# Fitting a nanobody to a bacterial VOC domain-containing protein

The surface in question is mostly the face of a β-sheet, greasy and aromatic in its middle, with polar and acidic side chains around it and a loop carrying two tyrosines along one edge. It belongs to a VOC domain-containing protein from bacteria, and the binder that covers it is a nanobody, a single antibody domain that reaches its target mainly through three loops, CDR1, CDR2 and CDR3.

Target sequence: MSHVTAYLTTKGAADAIDFYARAFGATESYRLEFEGRVGHAEIVIGETTIMLSDEYAEYGAIAPVTLGGTTVALVLEVPDCEAVFQQAIDAGATLDRPMKDEPYGRGGWLIDPFGHRWNVATMTPDWDPSKMS

Starting nanobody sequence: QVQLAESGGGLVQPGGSLRLSCSASGGSFNFVVMGWYRQAPGKQRELVASILSIRFVRTNYADSVKGRFTISRDNVEKRVYLEMNNLKPEDTAVYYCNAHWLNKDYWGQGTQVTVSS

The predicted pose of the binder on its target:
């Protein structure tokens, strides 16, 4: 049985944990600190545990703000994407692409204060293109 | 199913040494954190030492054991060790192996360490 999870690098991971709590209702479930930095932490958003740490460039853990970008995005599916999207902006996320309706659901794109990209979406249950105009 | 089994406990005199070993079976040996906890009669279980092993390796020790205990991990043999030196009567406890993987903790059955004259 295989499992995949995200491991984010954030410049200021303690602050990132606070942001994810305010933006996405994340709950910190585990944290190890070394010399004033977060060496490893886990947050729970909905049913998913996400790992994160501070920067440790000597081991290849480089934050998006330091690297100048990211190649991976996280998709957060929630019951009310409008509310969560605005909550994340209120917490400090930057609008990337505005909320848009699609046949399969509604969603928008954000960049969080730590440089990670998020799609916040509500999917249409049992979407069927033959049933929608 | 992950199973942890401790060994190496026993009776030792003050100033003595012991090496605890914990083997893991029934799954992958990809735990993010492994560690040793101890519980004396009537006390809460407390962290003794832990080793983070995912992006990099870092150890952490309770203040009461720093400089005396060393944790290490062998991924080939699928074991974690606790080298305990200069043992004191206050180190007497049941020692438990712990492993952590993505919001889930696994525990061994415990091994008794008794430090007495």
């Amino acid at each position: 049985m295989s499992h995949v999870t995200a491991y984010l690098t954030t410049k200021g991971a303690a602050d990132a944990i606070d942001f994810y709590a305010r933006a996405f209702g994340a709950t910190e479930s585990y944290r190890l600190e070394f010399e004033g930095r977060v060496g490893h932490a886990e947050i729970v958003i909905g049913e998913t545990t996400i790992m994160l740490s501070d920067e440790y460039a000597e081991y290849g853990a480089i934050a998006p703000v330091t690297l100048g970008g990211t190649t991976v995005a996280l998709v957060l599916e929630v019951p009310d994407c409008e509310a969560v999207f605005q909550q994340a902006i209120d917490a400090g996320a930057t609008l990337d692409r505005p909320m848009k309706d699609e046949p399969y659901g509604r969603g928008g794109w954000l960049i969080d204060p730590f440089g990670h990209r998020w799609n916040v979406a509500t999917m249409t249950p049992d979407w069927d293109p033959s049933k929608m105009s | 199913q992950v199973q942890l089994a401790e060994s190496g406990g026993g009776l030792v005199q003050p100033g003595g040494s012991l090496r605890l070993s914990c083997s893991a079976s029934g799954g992958s040996f990809n735990f993010v954190v492994m560690g040793w906890y101890r519980q004396a009669p009537g006390k809460q279980r407390e962290l003794v030492a832990s080793i983070l092993s995912i992006r990099f390796v870092r150890t952490n020790y309770a203040d009461s054991v720093k400089g005396r205990f060393t944790i290490s991990r062998d991924n080939v043999e699928k074991r974690v060790y606790l080298e305990m030196n200069n043992l004191k009567p206050e180190d007497t406890a049941v020692y438990y192996c712990n492993a952590h993987w993505l919001n889930k903790d696994y525990w061994g059955q415990g091994t008794q360490v008794t430090v007495s004259s």

Residues are numbered sequentially along each chain as shown, so antibody numbering schemes do not apply. Structures and changes in binding alike are computed here, not measured.

In the starting model, CDR2 does much of the work. Leu52 packs on the target's Leu32, Phe34 and His40, Ile54 on Tyr7 and Met51, and Phe56 on Gly39, Tyr56 and Tyr59. Arg55 packs on Tyr7 and Ala61 and hydrogen-bonds to Thr9, Ser53 and the backbone of Tyr7. Arg58 lies on Phe34. From CDR1, Val32 meets His40, and Val33 meets Tyr30 and Leu32. From CDR3, His100 packs on Tyr30 and both packs on and hydrogen-bonds to Glu42, Leu102 packs on Thr5 and Met51, and the backbone of Asn103 hydrogen-bonds to Glu42.

Each design below edits the template, meaning the best design so far. An edited design replaces the template only if it is predicted to bind better.

## Thr59Tyr/Leu102Glu

Thr59, in CDR2, makes only marginal contact with the target's Phe34. Leu102, in CDR3, packs on Thr5 and Met51. Can you tell me whether Thr59Tyr/Leu102Glu improves or worsens binding to the target?

It is predicted to worsen it, by a large margin, so the template stays as it was. The model gives neither new side chain a reliable position, so there are no new contacts to read. A likely factor is that Glu102 puts a negative charge where a greasy side chain had met Met51, though the two edits are not separated.

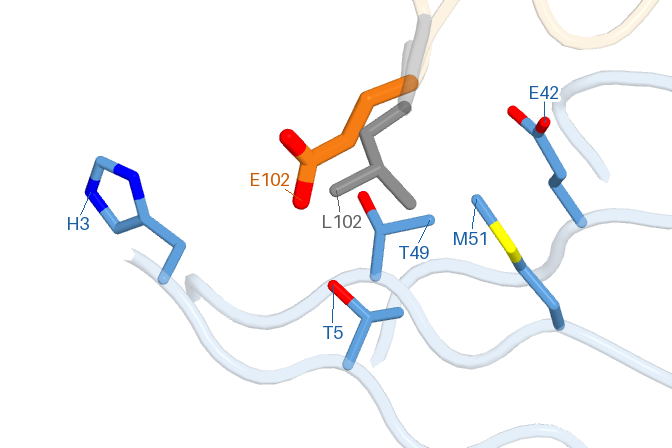
Close-up of Leu102Glu, with the target's His3, Thr5, Glu42, Thr49 and Met51; the old side chain is gray, the new one orange and the target's residues blue. These views use one predicted model apiece and draw its polar contacts as dashes; only those that persist from model to model count as bonds in the text.

## Leu52Pro/Leu102Asn/Asn103Glu

Leu52 sits in CDR2 against the target's Leu32, Phe34 and His40. Leu102 packs on Thr5 and Met51, and its neighbor Asn103 offers a backbone hydrogen bond to Glu42. Is the binding of the binder to the target lower or higher after Leu52Pro/Leu102Asn/Asn103Glu?

Lower, and far lower, according to the prediction; the template is unchanged. None of the three new residues is placed with confidence. The edits probably hurt in part by trading greasy bulk for a smaller proline and a polar asparagine, while Glu103 adds a negative charge near the target's own Glu42. Which edit costs most cannot be told.

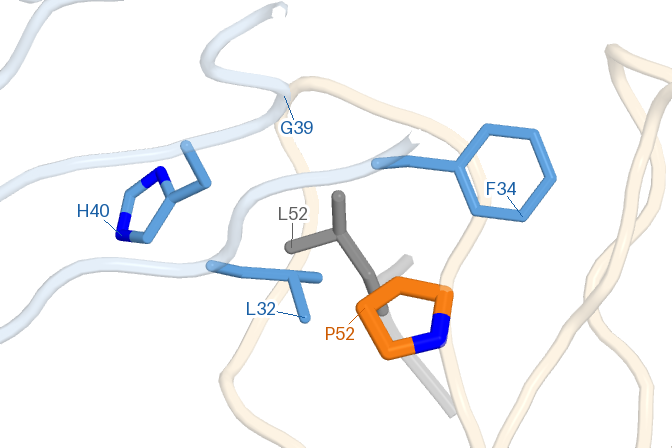
Close-up of Leu52Pro, with the target's Leu32, Phe34, Gly39 and His40.

## Arg55Ile/Asn103His

Arg55, in CDR2, packs on Tyr7 and Ala61 and hydrogen-bonds to Thr9, Ser53 and the backbone of Tyr7. Asn103 contributes its backbone hydrogen bond to Glu42. Where does the Arg55Ile/Asn103His variant stand relative to the template in terms of binding the target?

Behind it, the model predicts, and the template is kept. Neither Ile55 nor His103 has a trustworthy placement. One plain inference is that isoleucine's side chain cannot form hydrogen bonds, so those made by Arg55 have no replacement; the share due to His103 remains unknown.

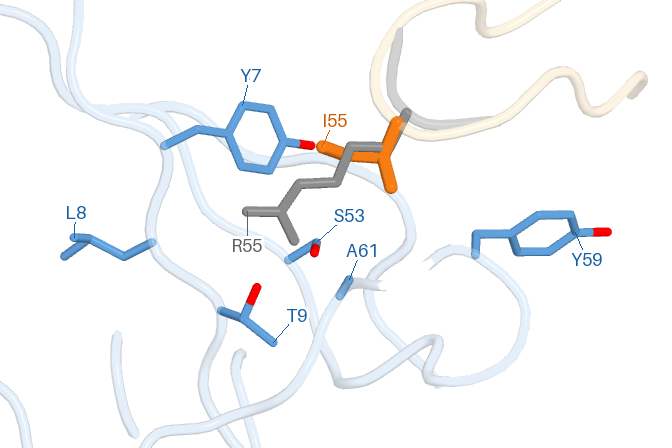
Close-up of Arg55Ile, with the target's Tyr7, Leu8, Thr9, Ser53, Tyr59 and Ala61.

## Val33Leu/Leu102Ile/Asn103Lys

Val33, in CDR1, packs on the target's Tyr30 and Leu32. Leu102 packs on Thr5 and Met51, and the backbone of Asn103 hydrogen-bonds to Glu42. Does Val33Leu/Leu102Ile/Asn103Lys render the binder less effective at binding the target?

Yes, less effective by prediction, and the template holds. The model is unsure where all three new side chains go. Two of the edits swap one greasy residue for another, and the third brings a positive charge near an acidic residue, so simple chemistry does not foretell the loss, and the contacts do not explain it.

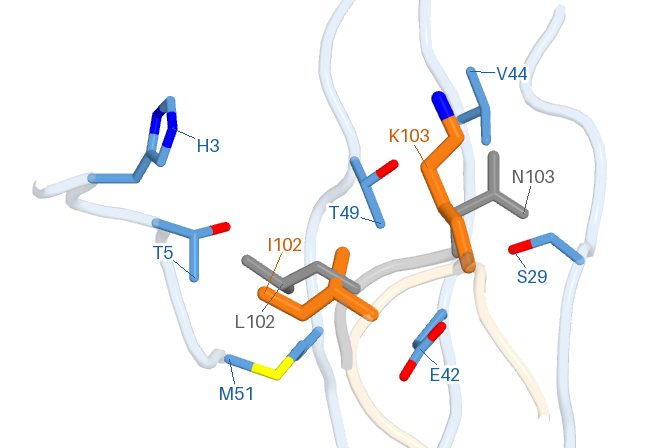
Close-up of Leu102Ile and Asn103Lys, with the target's His3, Thr5, Ser29, Glu42, Val44, Thr49 and Met51.

## Ser50Ala/Arg58Leu/Trp101Arg

Ser50, in CDR2, and Trp101, in CDR3, have no steady contact with the target. Arg58, in CDR2, packs on Phe34. Would Ser50Ala/Arg58Leu/Trp101Arg improve or worsen binding to the target?

It is predicted to improve it, and all three edits are carried into the template. Leu58 now packs on Phe34, Tyr56 and Tyr59, and Ala50 packs on the target's Leu32, while Arg101 still has no steady contact. Elsewhere, Asn60 gains packing on Phe34 and a hydrogen bond to the backbone of Glu33, and Leu102 adds Thr49. There are losses too: Leu52 leaves the target's Leu32, and Arg55 gives up Ala61 and the backbone of Tyr7. The likely reason for the gain is that an uncharged, greasy leucine suits these aromatic neighbors better than arginine, but the edits were made together.

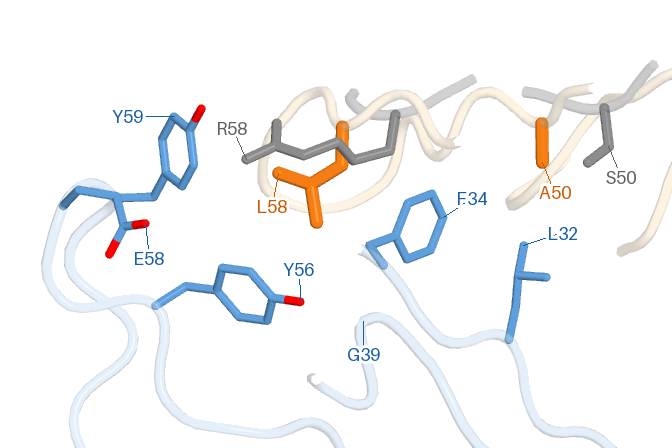
Close-up of Arg58Leu and Ser50Ala, with the target's Leu32, Phe34, Gly39, Tyr56, Glu58 and Tyr59.

## Val32Ile/Lys104Thr

Val32, in CDR1, packs on His40. Lys104, in CDR3, makes no steady contact. After Val32Ile/Lys104Thr, is binding to the target lower or higher?

Higher, the prediction says, and both edits join the template. Yet Ile32 packs on His40 just as valine did, Thr104 still has no steady partner, and two hydrogen bonds disappear, Arg55 to Thr9 and Asn103 to Ser29. The listed contacts therefore do not explain the gain.

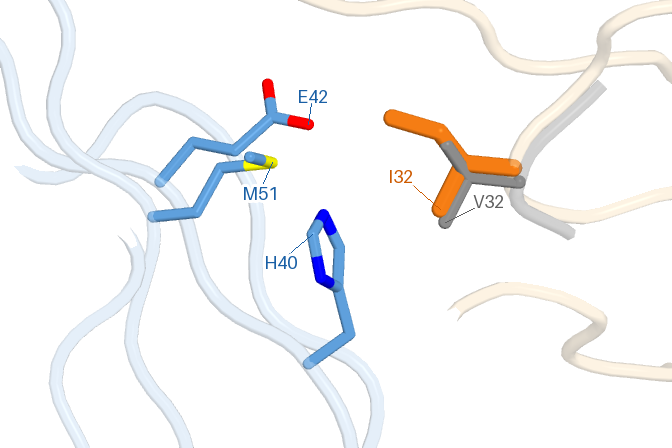
Close-up of Val32Ile, with the target's His40, Glu42 and Met51.

## Ile32Tyr/Leu58Glu/Leu102Lys

In the current template, Ile32 packs on His40, Leu58 on Phe34, Tyr56 and Tyr59, and Leu102 on Thr5, Glu42, Thr49 and Met51. How does the Ile32Tyr/Leu58Glu/Leu102Lys variant compare with the template in binding the target?

It is predicted to fall far behind, and the template does not change. No confident position emerges for any of the three. The edits place charges at two greasy contact points, which probably suits the target's Phe34 and Met51 poorly; the effect of Tyr32 cannot be separated out.

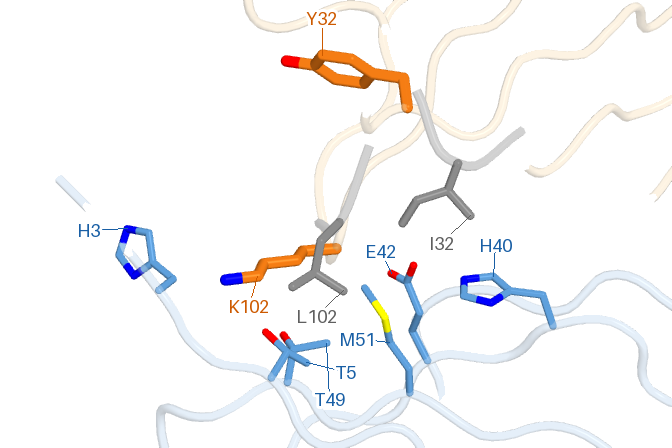
Close-up of Leu102Lys and Ile32Tyr, with the target's His3, Thr5, His40, Glu42, Thr49 and Met51.

## Ile32Pro/Leu58Met

Ile32 packs on His40, and Leu58 on Phe34, Tyr56 and Tyr59. Does Ile32Pro/Leu58Met leave the binder less effective at binding the target?

Yes, much less effective in the prediction, so the template remains. Pro32 has no steady contact, and Met58 keeps Phe34 and Tyr56 but loses Tyr59. Arg55 regains its hydrogen bond to Thr9, which evidently does not make up the difference. The lost greasy contacts at both positions plausibly contribute.

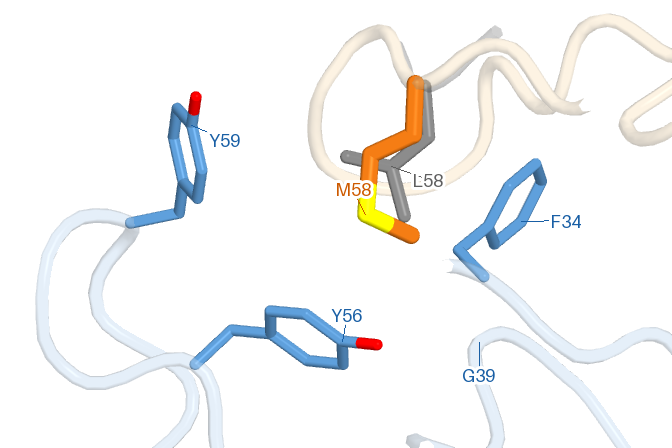
Close-up of Leu58Met, with the target's Phe34, Gly39, Tyr56 and Tyr59.

## Arg55Leu/Leu102Asn

Arg55 now packs on Tyr7 and hydrogen-bonds to Ser53. Leu102 packs on Thr5, Glu42, Thr49 and Met51. Does Arg55Leu/Leu102Asn make binding to the target better or worse?

Far worse, by prediction, and the template stands. Leu55 still packs on Tyr7 but has lost the hydrogen bond to Ser53. Asn102 is left with a slight brush against Glu42. Asn103 gains a hydrogen bond to Ser29 and gives up its packing on Thr49. Each edit seems to put the wrong character in its place, grease where a polar partner waits and polarity where Met51 does.

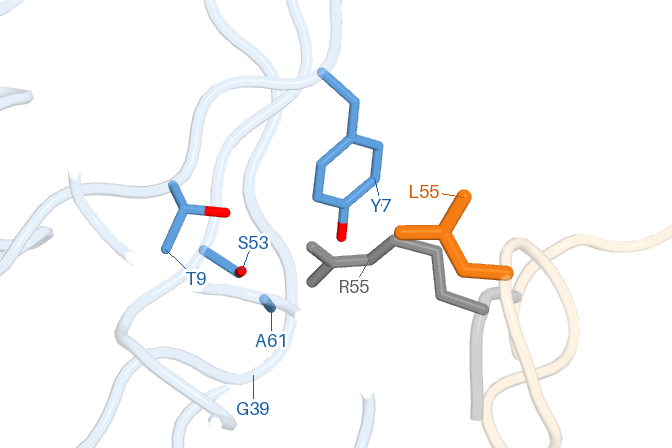
Close-up of Arg55Leu, with the target's Tyr7, Thr9, Gly39, Ser53 and Ala61.

## Thr59Glu/Asp105Ile

Both residues sit at the margin of the interface: Thr59 grazes Phe34, and Asp105, in CDR3, grazes Tyr30. Is binding to the target lower or higher after Thr59Glu/Asp105Ile?

Lower, the model predicts, and the template is retained. Glu59 touches Phe34 as lightly as threonine did, while Ile105 now packs properly on Tyr30. An added contact thus comes with a worse prediction, and nothing in the contacts says why.

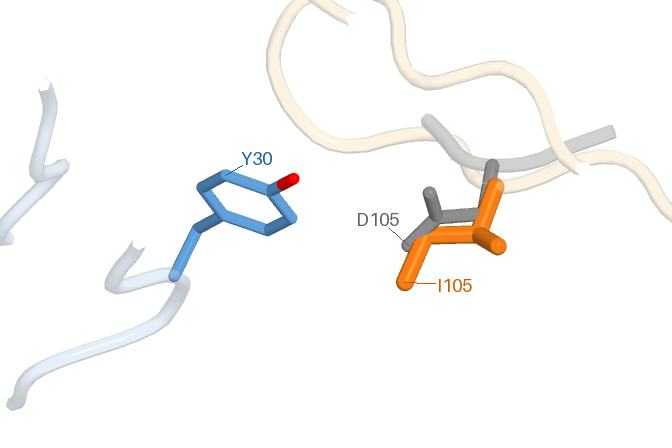
Close-up of Asp105Ile, with the target's Tyr30.

## Ile32Asn/Leu52Asn/Thr59Tyr

Ile32 packs on His40, Leu52 on Phe34, Gly39 and His40, and Thr59 only grazes Phe34. Where would Ile32Asn/Leu52Asn/Thr59Tyr stand relative to the template in binding the target?

Behind it, according to the prediction; the template is not replaced. Asn32 still packs on His40. Asn52 packs on Phe34 and hydrogen-bonds to the backbone of Gly39, and the binder's Tyr59 lightly touches Phe34 and Glu35. Val33 gains Phe34 and His40, and Phe56 gains Ser53, but Ile54 loses both Tyr7 and Met51, and Leu58 loses Tyr59. Polar asparagines are probably a poorer match for this greasy center, even with a new hydrogen bond.

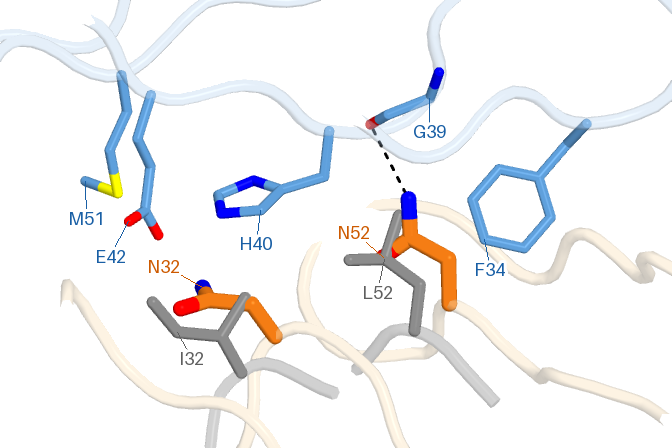
Close-up of Leu52Asn and Ile32Asn, with the target's Phe34, Gly39, His40, Glu42 and Met51.

## Leu52Phe/Arg55Tyr/Thr59Val

Leu52 packs on Phe34, Gly39 and His40. Arg55 packs on Tyr7 and hydrogen-bonds to Ser53. Thr59 grazes Phe34. Is the binder less effective against the target with Leu52Phe/Arg55Tyr/Thr59Val?

Yes, and the predicted drop is large; the template carries on. Phe52 keeps only His40, Tyr55 has faint contact with Thr9 and Ala61, and Val59 is as marginal as threonine. Leu58 also loses Tyr59. The larger ring at 52 apparently does not fit as leucine does, and Tyr55 does not replace arginine's contacts.

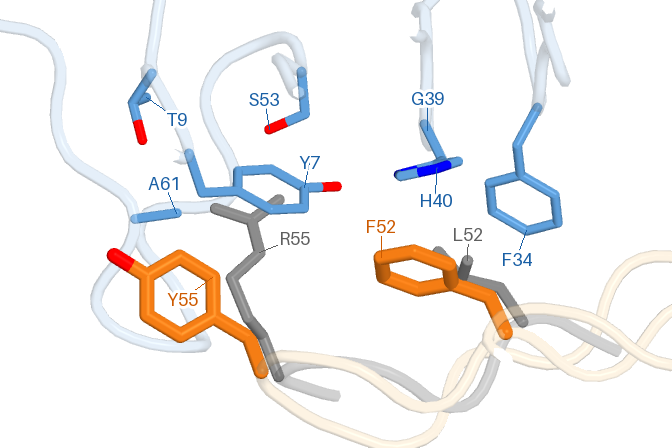
Close-up of Leu52Phe and Arg55Tyr, with the target's Tyr7, Thr9, Phe34, Gly39, His40, Ser53 and Ala61.

## Ile32Glu/His100Gln

Ile32 packs on His40. His100, in CDR3, packs on Tyr30 and Glu42 and hydrogen-bonds to Glu42. Can you say whether Ile32Glu/His100Gln improves or worsens binding to the target?

The prediction is that it worsens it greatly, so the template is untouched. Both new side chains are left without a dependable position. Together the edits exchange a greasy residue for a charged one and remove an aromatic ring, and either change could plausibly matter.

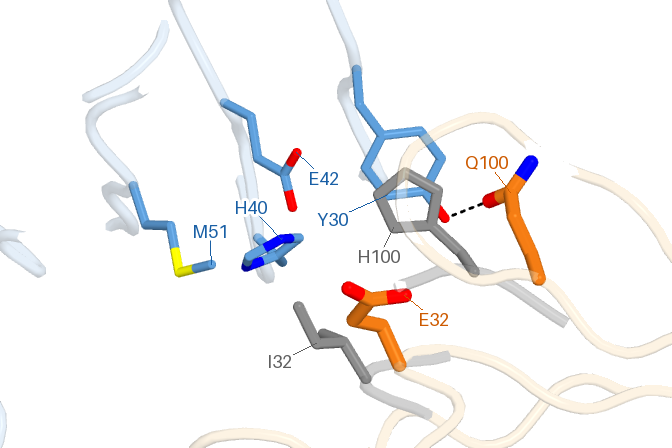
Close-up of His100Gln and Ile32Glu, with the target's Tyr30, His40, Glu42 and Met51.

## Leu58Pro/Asp105Tyr

Leu58 packs on Phe34, Tyr56 and Tyr59, while Asp105 grazes Tyr30. With Leu58Pro/Asp105Tyr, is binding to the target higher or lower?

Much lower, by prediction, and the template persists. The model commits to no position for Pro58 or Tyr105. Proline is smaller than leucine and probably fills the space beside the aromatic residues less well, though Tyr105 may share the blame.

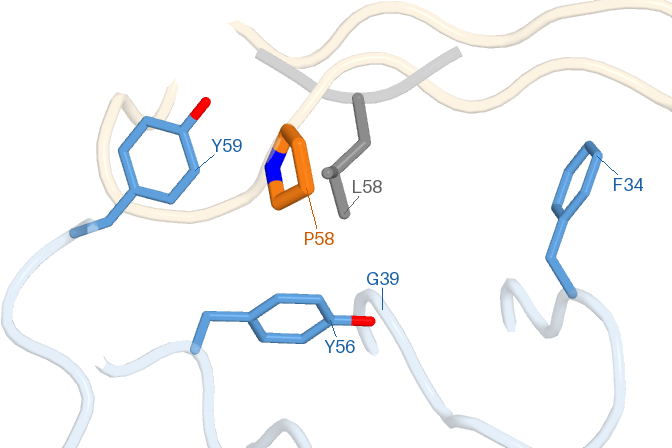
Close-up of Leu58Pro, with the target's Phe34, Gly39, Tyr56 and Tyr59.

## Ile32Gly/Leu58Met/Asn103Ser

Ile32 packs on His40, and Leu58 on Phe34, Tyr56 and Tyr59. Asn103 packs on and hydrogen-bonds to Thr49, and its backbone hydrogen-bonds to Glu42. Is the Ile32Gly/Leu58Met/Asn103Ser variant ahead of the template or behind it in binding the target?

Behind, the model predicts, and the template stays. Gly32 has no steady contact, Met58 loses Tyr59, and Ser103 keeps both hydrogen bonds but not the packing on Thr49. Ile54 swaps Met51 for His40, and Lys66 gains a salt bridge with Glu35. That new charge pair does not offset the rest, perhaps because glycine has no side chain to cover His40.

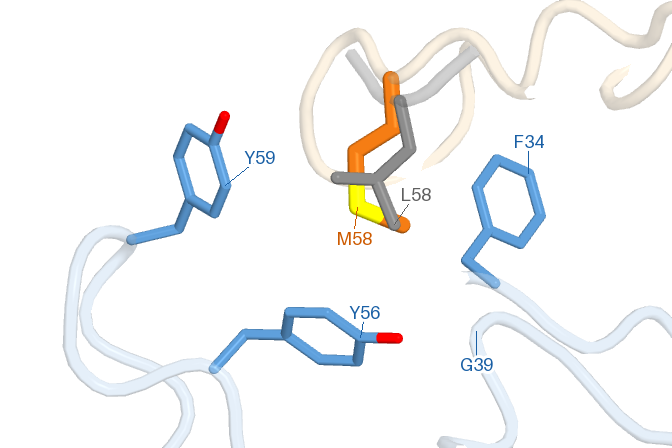
Close-up of Leu58Met, with the target's Phe34, Gly39, Tyr56 and Tyr59.

## Val57Leu/Asn103Ser

Val57, in CDR2, grazes the target's Tyr59. Asn103 packs on Thr49 and hydrogen-bonds to it, with its backbone bonded to Glu42. Does Val57Leu/Asn103Ser render the binder less effective at binding the target?

Yes, less effective by prediction, and the template is kept. The backbone of Leu57 now hydrogen-bonds to Tyr59, and Phe56 gains Ser53 and Ala61. Against that, Leu58 loses Tyr59, and Ser103 again keeps its hydrogen bonds without packing on Thr49. Serine's smaller size may explain that last loss, but not necessarily the whole result.

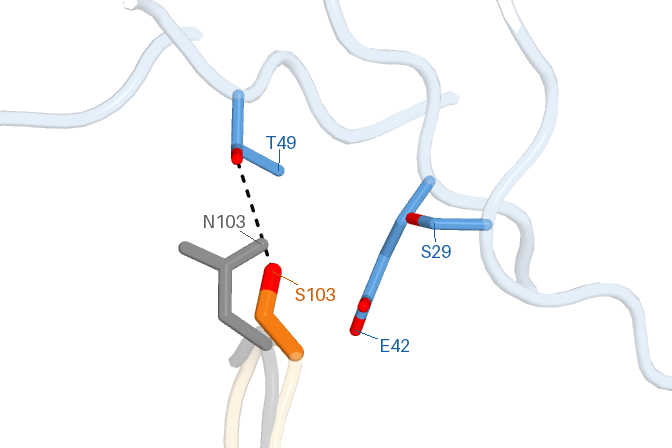
Close-up of Asn103Ser, with the target's Ser29, Glu42 and Thr49.

## Ile32Leu/Val33Lys/Phe56Ile

Ile32 packs on His40, Val33 on Tyr30 and Leu32, and Phe56 on Tyr56 and Tyr59. Does Ile32Leu/Val33Lys/Phe56Ile improve or worsen binding to the target?

It is predicted to worsen it by a wide margin, and the template stays in place. The binder's Leu32 turns from His40 to Met51. Lys33 keeps the target's Leu32 and hydrogen-bonds to Tyr30, and Ile56 still packs on both tyrosines. Arg55 regains Thr9, but Leu58 loses Tyr59. A charge at 33 beside a greasy leucine is a plausible cost, as is the lost ring at 56.

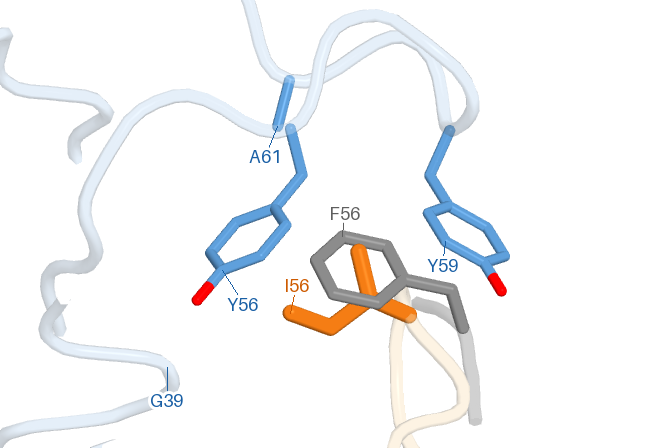
Close-up of Phe56Ile, with the target's Gly39, Tyr56, Tyr59 and Ala61.

## The best design

The best design is the template that has stood since Val32Ile/Lys104Thr. It differs from the start by Val32Ile, Ser50Ala, Arg58Leu, Trp101Arg and Lys104Thr, and is predicted to bind far better, through an interface modelled with moderate confidence.

Final nanobody sequence: QVQLAESGGGLVQPGGSLRLSCSASGGSFNFIVMGWYRQAPGKQRELVAAILSIRFVLTNYADSVKGRFTISRDNVEKRVYLEMNNLKPEDTAVYYCNAHRLNTDYWGQGTQVTVSS

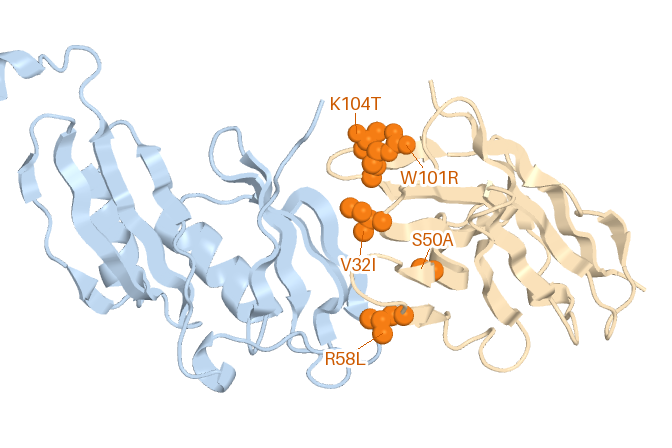
The whole final complex, with the target pale blue, the binder pale orange and the side chains that differ from the start shown as orange spheres.

## What this target wants from a binder

Every design combined edits, so these lessons are what the predictions favor, not proof about any single residue.

The center wants grease of the right size. At 58, leucine meets Phe34, Tyr56 and Tyr59; designs with methionine, proline or glutamate there all fall behind. At 52, leucine is favored over proline, asparagine and phenylalanine. At 32, isoleucine against His40 outlasts every replacement tried, whether polar, charged, small or simply leucine. Val33 and Phe56 look worth keeping, on thinner evidence.

The edges want specific polar partners. Arg55 pairs packing on Tyr7 with a hydrogen bond to Ser53, and isoleucine, leucine and tyrosine all accompany losses. In CDR3, His100 serves Tyr30 and Glu42, and Asn103 serves Glu42 and Thr49; even serine, which keeps the hydrogen bonds, comes with a weaker prediction. Between them, Leu102 should stay greasy to meet Met51, though isoleucine did not help either.

What to avoid, then, is charge or proline in the greasy center, and the assumption that more contacts mean better binding. Several designs gain a hydrogen bond, a salt bridge or new packing and are still predicted to bind less well.